Client: The target is a DUF4326 domain-containing protein from Pseudomonadota, with this sequence: MTPQRIVLSRRAGFDLQALSHALNGLPAQSVARPGRWGNPFTIDDVVAELGVDGAKAQAEAVARYSRWVRGELVMERAPPALEEIRAALAGRNLACWCKAGTPCHADTLIALANA

The starting binder is an antibody Fv: VH: EVQLVESGGGLVQPGGSLRLSCAASGFTFSDSGMNWVRQAPGKGLEWVGEILSKNLGGTTHYAESVKGRFTISRDDSKNSLYLQMNSLKTEDTAVYYCARDTLSGYNAGGGDIGMDPWGQGTTVTVSS VL: DIVMTQTPLSLSVTPGQPASISCKSSQSLLLSDGDTFLNWVLQKPGQSPQRLIYAVSNRASGVPDRFSGSGSGTDFTLKISRVEAEDVGVYYCMQARDGYTFGQGTKLEIK

The two are predicted to dock like this:
């Protein structure tokens, strides 16, 4: 079973765990803000800093997250430790609001948790 | 800076039609969902409807009170949101606000679901 | 449709004293993994609405820490620990679970 991304929905009838089970039998975990697994690098901050469009801003926010969680970018808030990521997220589908086919920090967390 | 400016409000008779506009700036409009919310004189806020971003299908969803009479549309090339109001009733008298949906916009990985910012509003009066 | 019910509909508060507003939803606002999408919105006199609280308890940017939100499932509370003159206006809870629905609003006044 290979953990995958799931896109969250607020439409009536959406059930994250049922969808995750039907997909590949794995349990799911949301990694969206404002939860502890959320990406602290926002599109608004990137747009304000770099003046790039939303698609490029999302890619940059995700790239910043990947550097941060690997210890290559420092900010006041420390990233989750690799051991915490593995313990909590390994073997789980990871869900977020990011559109299918766009960059998402969930991809970073899947890779780190299941390596 | 993100700004939303509504226009097109005015006086109209019952059964008439009116089209509101919302001009957006300061963000990538095409990536954001948008909402219309109204407020009758002396009353609370009432959600009118939403339109999703193009890449989520651009679909619309309406409050029961306006289904079949109101149509939300957008023109991403003009950074503009519209509300077409048909078969207007006196109870449609309100200030109409547009608001950016926080979910489908700038929040990569965000669970920040709501409306921010709101426009200044435009007044619609439906009266004989 | 999810109905939002606020109590009280009006408050008159002496400056410096606390205020509390209750909001109840007709259905659970829980979306997934414990995420609950309940917002609080403030409309000051003569102004457009502005966001105060999202996801039950998270303050929007620039909102003073005297504002706090709490609750779960169907029952939610907004608290102001010490009311100031600038806090006057109408407070709305808003569900974001299935479309958007506002409570009736609670008017806060200074006495």
């Amino acid at each position: 079973m290979t953990p995958q991304r799931i896109v969250l929905s607020r439409r009536a009838g959406f059930d994250l765990q049922a969808l995750s089970h039907a997909l590949n039998g794995l349990p799911a975990q949301s990694v969206a803000r404002p939860g502890r697994w959320g990406n602290p690098f926002t599109i608004d901050d990137v747009v304000a800093e770099l003046g790039v469009d939303g698609a490029k801003a999302q890619a940059e926010a995700v790239a910043r997250y990947s550097r941060w969680v690997r210890g290559e970018l420092v900010m006041e808030r420390a990233p989750p430790a690799l051991e915490e990521i593995r313990a909590a997220l390994a073997g789980r589908n990871l869900a977020c609001w990011c559109k299918a086919g766009t960059p998402c920090h969930a991809d970073t967390l899947i890779a780190l948790a299941n390596a | 800076e993100v700004q939303l400016v509504e226009s097109g409000g005015g006086l109209v008779q019952p059964g008439g039609s009116l089209r509101l506009s919302c001009a957006a700036s300061g963000f990538t409009f095409s990536d954001s969902g948008m909402n219309w919310v109204r407020q009758a004189p002396g009353k609370g806020l009432e959600w009118v409807g939403e339109i999703l971003s193009k890449n989520l299908g651009g679909t619309t969803h309406y409050a029961e009170s306006v289904k079949g009479r109101f149509t939300i549309s957008r023109d991403d090339s003009k950074n503009s949101l519209y509300l077409q109001m048909n078969s207007l009733k006196t109870e449609d008298t309100a200030v109409y606000y547009c608001a950016r949906d926080t979910l489908s916009g700038y929040n990569a990985g965000g669970g920040d679901i709501g409306m921010d910012p709101w426009g200044q509003g435009t007044t619609v009066t439906v009266s004989s | 449709d999810i109905v939002m019910t606020q109590t009280p509909l009006s408050l008159s508060v002496t400056p410096g004293q606390p205020a509390s507003i209750s909001c109840k939803s007709s259905q659970s606002l829980l979306l997934s993994d414990g995420d609950t999408f309940l917002n609080w919105v403030l409309q000051k006199p003569g102004q457009s609405p502005q966001r105060l609280i999202y996801a039950v308890s998270n303050r929007a940017s620039g909102v003073p820490d005297r504002f706090s939100g709490s609750g779960s499932g169907t029952d939610f509370t907004l608290k102001i620990s010490r009311v100031e003159a600038e806090d006057v206006g109408v407070y709305y809870c808003m569900q974001a679970r299935d479309g958007y629905t506002f409570g009736q609003g609670t008017k806060l006044e200074i006495k």

What is the site like?

Consultant: It is mostly loops, with a few helix and strand residues, and mixes basic side chains with nonpolar ones. Every structure and binding outcome here comes from computation rather than measurement. Numbering runs sequentially along each chain, not by an antibody scheme, and binder residues carry the label VH or VL.

Client: Is complex formation favoured or disfavoured by VH G111→W?

Consultant: Disfavoured, by prediction, so the starting design remains the baseline. Neither it nor this variant has a reliable modelled placement on the target, so contacts cannot explain the result. Tryptophan may be too bulky for this spot in CDR-H3.

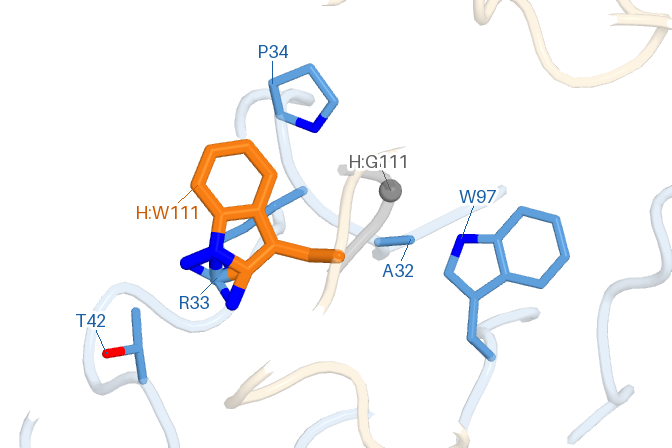
VH G111→W near target R33, P34 and W97, with the old side chain gray, the new one orange and target residues blue. Throughout, dashed lines are the polar contacts of just the one model drawn; a bond that most other predictions lack is treated as absent in the text.

Client: What is the expected binding outcome of VL F37→W?

Consultant: Probably diminished binding, so the phenylalanine stays. This CDR-L1 replacement keeps an aromatic side chain but enlarges it and adds a polar NH. With neither complex placed reliably, a poorer fit is only a guess.

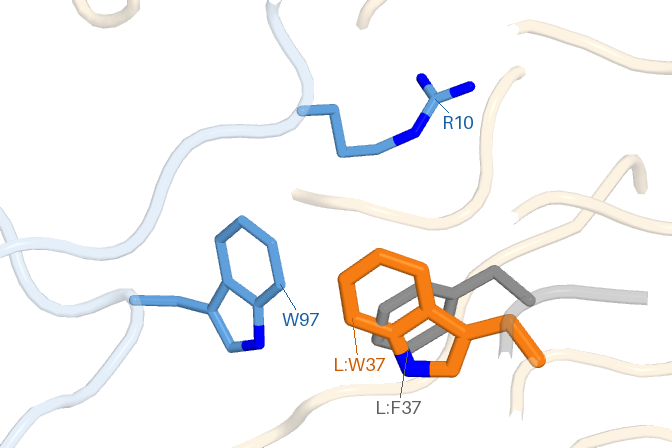
VL F37→W beside target R10 and W97.

Client: Does the variant with VH N55→T and VL R97→F bind more tightly than the baseline?

Consultant: No; predicted binding is weaker, and neither replacement is kept. CDR-H2 trades an amide for a branched hydroxyl side chain, while CDR-L3 trades a positive charge for an aromatic ring. There are no dependable contacts to compare, and the two effects cannot be separated.

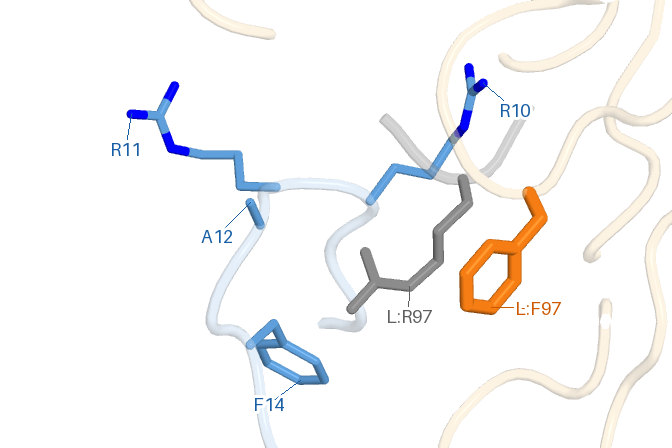
VL R97→F with target R10, R11, A12 and F14.

Client: What is the predicted consequence of VL D35→Y?

Consultant: Improvement. The model now settles on a binding arrangement, in which VL Y35 in CDR-L1 rests against target G35. Glycine leaves the backbone exposed, and a flat ring plausibly covers that surface better than a small, charged aspartate. This variant becomes the baseline.

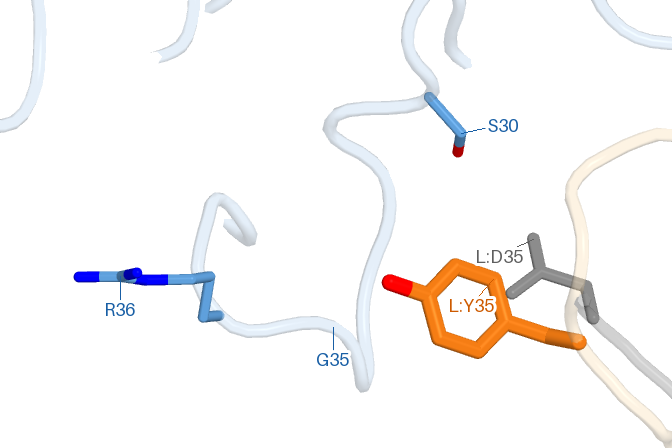
VL D35→Y near target S30, G35 and R36.

Client: Does VH R100→N together with VL A96→Y impair binding?

Consultant: Yes, predicted binding is severely impaired. In the baseline, VH R100 in CDR-H3 forms a salt bridge with target D44, and the backbone of VL A96 in CDR-L3 hydrogen-bonds to target R10. The variant can no longer be placed with confidence. Losing the charge pair, crowding the loop with tyrosine, or both could be responsible. Both replacements are dropped.

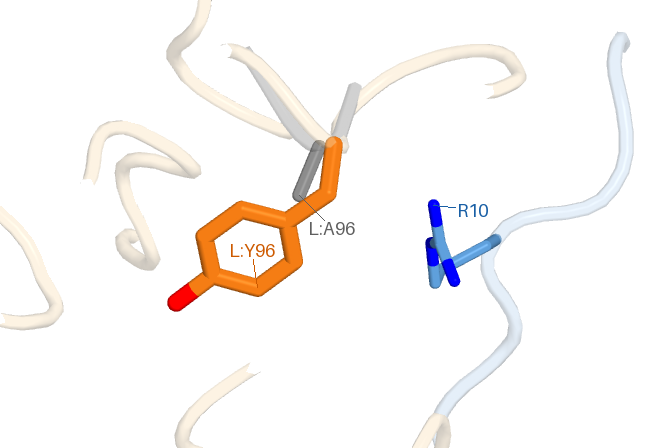
VL A96→Y beside target R10, with the variant laid onto the earlier design's pose.

Client: Is complex formation favoured or disfavoured by VH L52→E?

Consultant: Neither; predicted formation is about the same. The CDR-H2 leucine has no consistent target contact, whereas glutamate forms a salt bridge with target R11. VH E50 and VH D101 also gain bridges to target R10. Meanwhile VL Y35 shifts from target G35 to P34, and VL S32 stops packing against target F14. The new charge pairs may only offset the lost packing and the cost of shedding water. The baseline stays as it is.

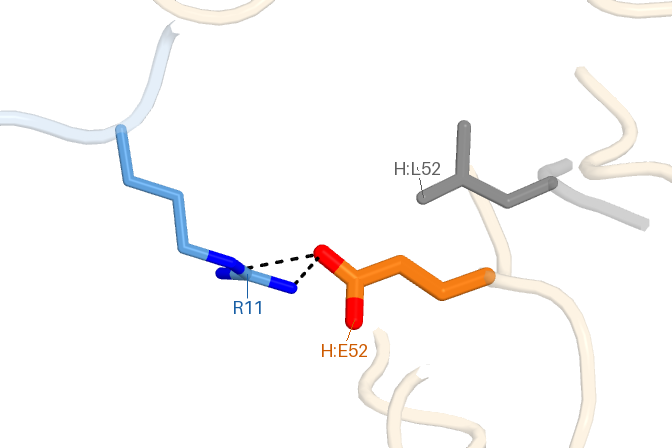
VH L52→E beside target R11.

Client: What binding outcome is expected from VL A96→E?

Consultant: Probably diminished binding, so alanine is retained. Its backbone hydrogen-bonds to target R10, but with glutamate the complex has no trustworthy arrangement. A nearby arginine does not guarantee that an acid helps: this CDR-L3 position may need a small side chain to let the backbone approach.

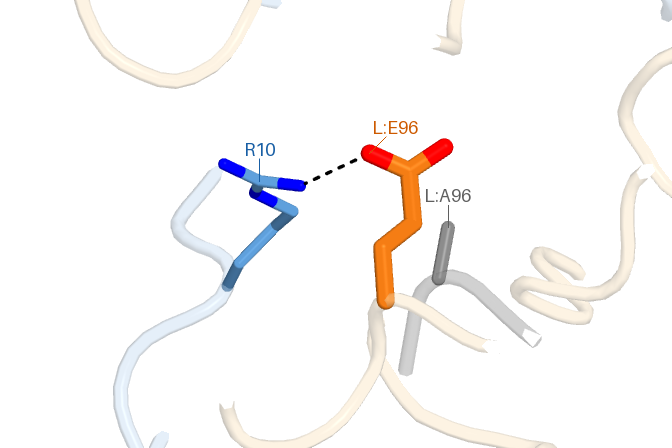
VL A96→E beside target R10.

Client: Does the VH G110→M variant bind more tightly than the baseline?

Consultant: No; binding is predicted to be far weaker, and glycine stays. This CDR-H3 residue only grazes target R33 and W97, yet methionine leaves the model without a clear placement. The loop probably needs glycine's small size or unusual backbone angles here.

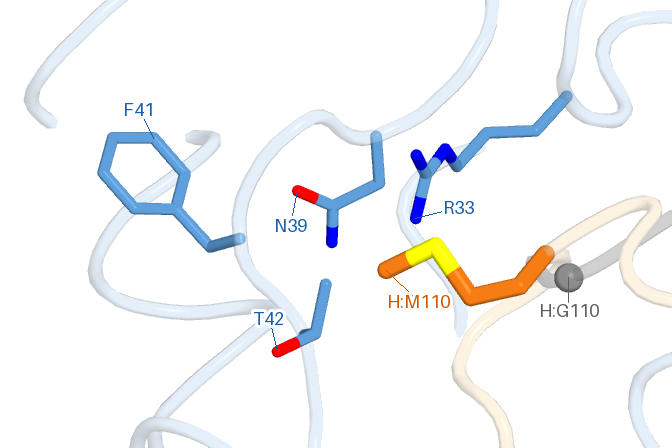
VH G110→M among target R33, N39, F41 and T42.

Client: Give me a verdict on the predicted consequence of VH L52→E with VL R97→P.

Consultant: Improvement. In CDR-L3, the arginine only brushes target R10, while proline lightly touches target R10, R11 and A12. VH E52, like the leucine it replaces, has no stable contact this time. VH E50 and VH D101 gain salt bridges to target R10, VL S32 trades packing on target F14 for D15, and VL A96 loses its backbone bond to target R10.

Since VH L52→E alone changes little, the proline appears to make the difference, at least in its company. It may stiffen the loop, and it removes a positive charge beside the target's arginines. Both replacements enter the baseline.

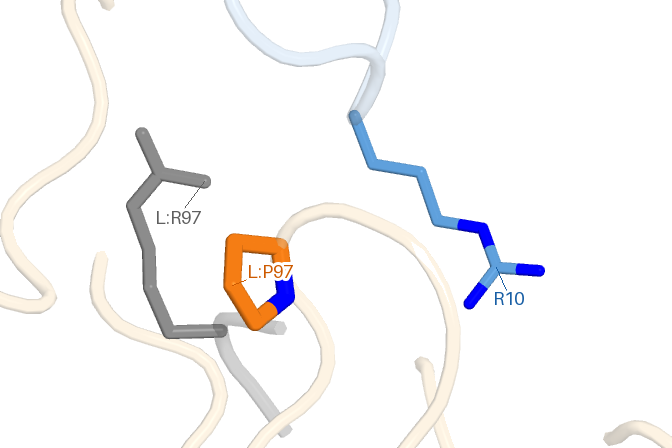
VL R97→P beside target R10.

Client: Does combining VH G109→Y with VL A96→W impair binding?

Consultant: Yes, the computed loss is large, and neither is kept. VH G109 in CDR-H3 makes a backbone-to-backbone hydrogen bond with target R33, and VL A96 just reaches target R10. With both rings added, no dependable complex emerges. Either could obstruct a close approach, but the pair does not reveal which.

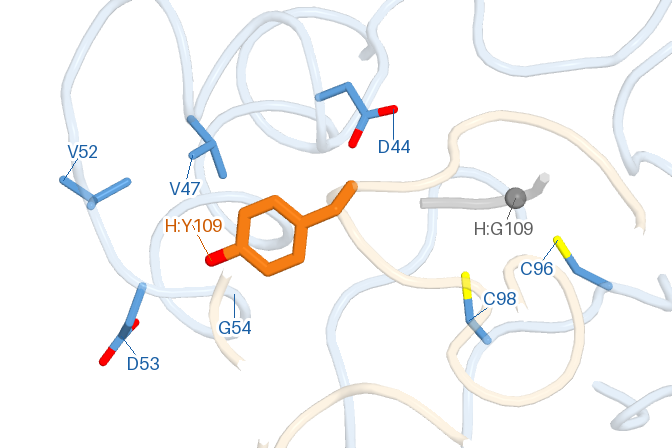
VH G109→Y near target D44, G54, C96 and C98, with the variant laid onto the earlier design's pose.

Client: Does VH G111→F favour or disfavour complex formation?

Consultant: It is predicted to disfavour it. Glycine makes only glancing contact with target R33 and W97. Phenylalanine packs against target I43 and D44, and VH T28 gains a hydrogen bond to the backbone of target G54. However, VH A108 and VH G109 lose their backbone bonds to target R33, and VL S32 loses its packing against target L16. As tryptophan also fares worse here, a large ring seems to disturb how CDR-H3 sits. Glycine remains.

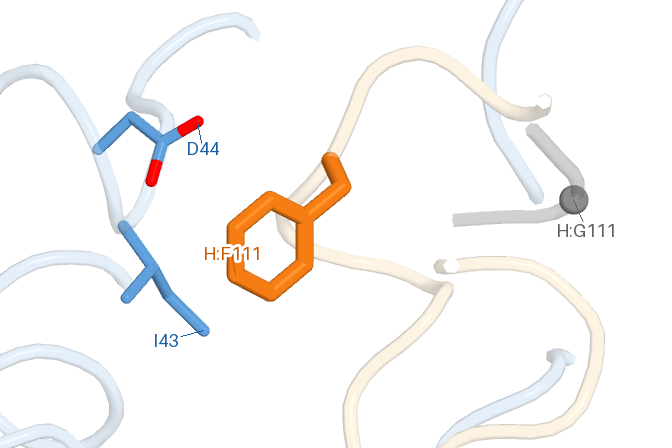
VH G111→F near target I43 and D44, with the old binder laid onto the new pose.

Client: What should I expect from VL Y100→F?

Consultant: Probably unchanged binding. The CDR-L3 tyrosine packs against target R10, while phenylalanine only skims it. The hydroxyl apparently contributes little in this setting, and the baseline keeps tyrosine.

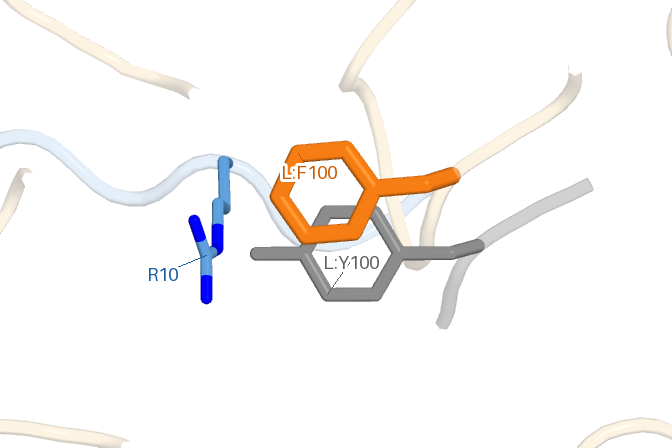
VL Y100→F beside target R10.

Client: Does the VL L31→F variant bind more tightly than the baseline?

Consultant: Yes, it is predicted to bind more tightly. The CDR-L1 leucine has no persistent contact, but phenylalanine packs against target W97, whose broad ring is a natural partner for another aromatic. VL P97 gains packing and a backbone hydrogen bond with target R10, and VL S32 shifts its packing from target L16 to F14. These gains seem to outweigh the loss of a hydrogen bond from VL Y35 to the backbone of target A32. This is the new baseline.

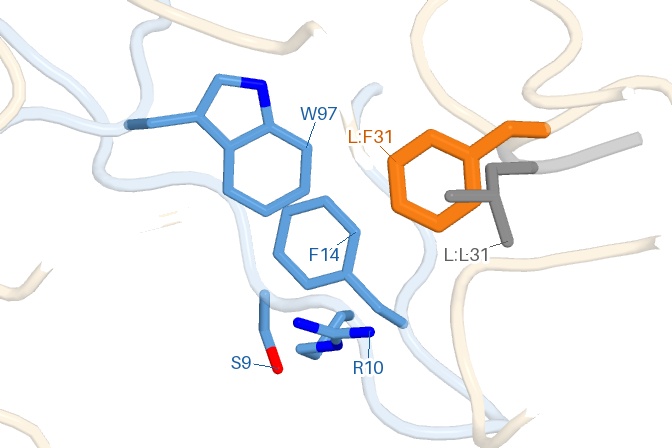
VL L31→F among target S9, R10, F14 and W97.

Client: What is the modelled consequence of VL S32→R?

Consultant: Decline, and a steep one. The CDR-L1 serine hydrogen-bonds to the backbone of target F14 and L16 and packs against that phenylalanine. Arginine holds no lasting contact. VL F31 also comes off target W97, VL Y35 leaves target G35, and VL P97 loses its backbone bond to target R10. A long, charged side chain probably cannot fit where the short hydroxyl does, and dislodges its neighbours. Serine stays.

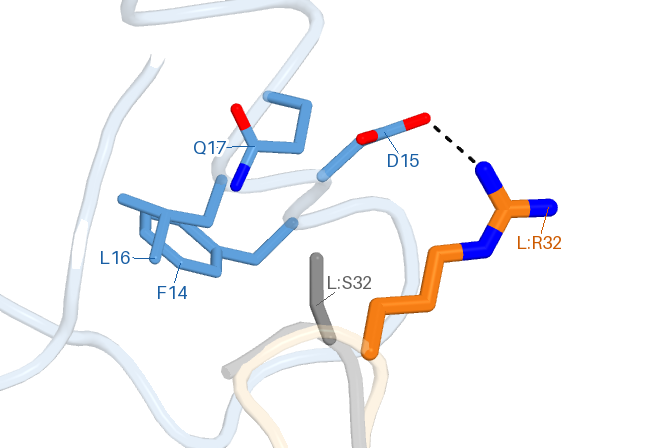
VL S32→R near target F14, D15, L16 and Q17.

Client: Does VL N58→F with VL D98→T impair binding?

Consultant: Yes, predicted binding is greatly impaired. In CDR-L2, phenylalanine turns a faint contact with target P34 into packing. In CDR-L3, however, VL D98 forms a salt bridge with target R11, packs against target R11 and A12, and hydrogen-bonds to the backbone of target R10 and A12. Threonine offers only a bond to the backbone of target R10. VH N107 also loses its bond to the backbone of target W97. Removing the aspartate is the likelier cause, though neither replacement is examined alone. Both are rejected.

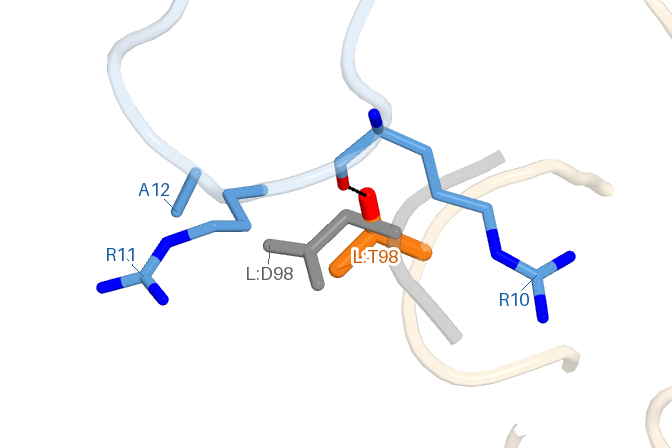
VL D98→T with target R10, R11 and A12.

Client: Which design ranks best overall?

Consultant: The one carrying VH L52→E, VL L31→F, VL D35→Y and VL R97→P. Its predicted binding is far better than the starting design's, and its interface is modelled with moderate confidence. Its sequence is: VH: EVQLVESGGGLVQPGGSLRLSCAASGFTFSDSGMNWVRQAPGKGLEWVGEIESKNLGGTTHYAESVKGRFTISRDDSKNSLYLQMNSLKTEDTAVYYCARDTLSGYNAGGGDIGMDPWGQGTTVTVSS VL: DIVMTQTPLSLSVTPGQPASISCKSSQSLLFSDGYTFLNWVLQKPGQSPQRLIYAVSNRASGVPDRFSGSGSGTDFTLKISRVEAEDVGVYYCMQAPDGYTFGQGTKLEIK

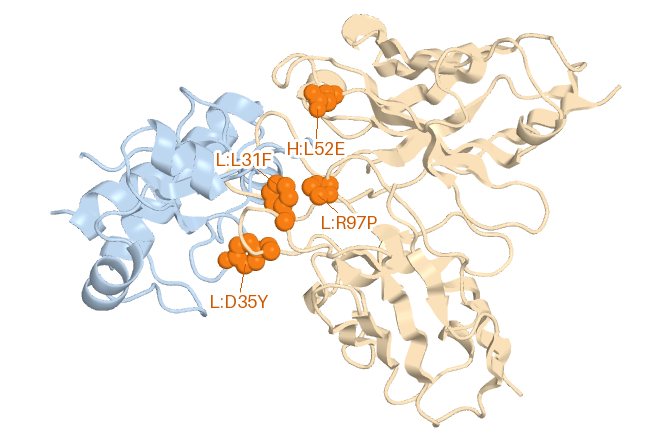
The whole final complex, with the target pale blue, the binder pale orange and side chains that differ from the start as orange spheres.

Client: What does this target want from a binder?

Consultant: The predictions favour acids placed to meet its arginines: VH D101 at target R10, and VH E50 and VL D98 at target R11. Nearby, they favour VL P97 over arginine, at least alongside VH E52, and accept tyrosine or phenylalanine at VL position 100. In CDR-L1 they favour aromatic rings, with VL F31 and VL F37 on target W97 and VL Y35 on target G35, plus the small, polar VL S32 against the target backbone.

In the modelled CDR-H3, VH L103, N107 and I113 also pack against target W97, and VH Y106 lies on target G54, A55 and Q58. The loop holds target R33 through its backbone, which argues for keeping VH G109, G110 and G111.

The predictions discourage bulk in that glycine stretch or at VL A96, tryptophan at VL F37 and arginine at VL S32. Replacing VH R100 or VL D98 also looks risky, though for these, as for VH G109, the evidence comes only from paired replacements. Above all, they favour added contacts that leave the close backbone fit of the loops largely intact.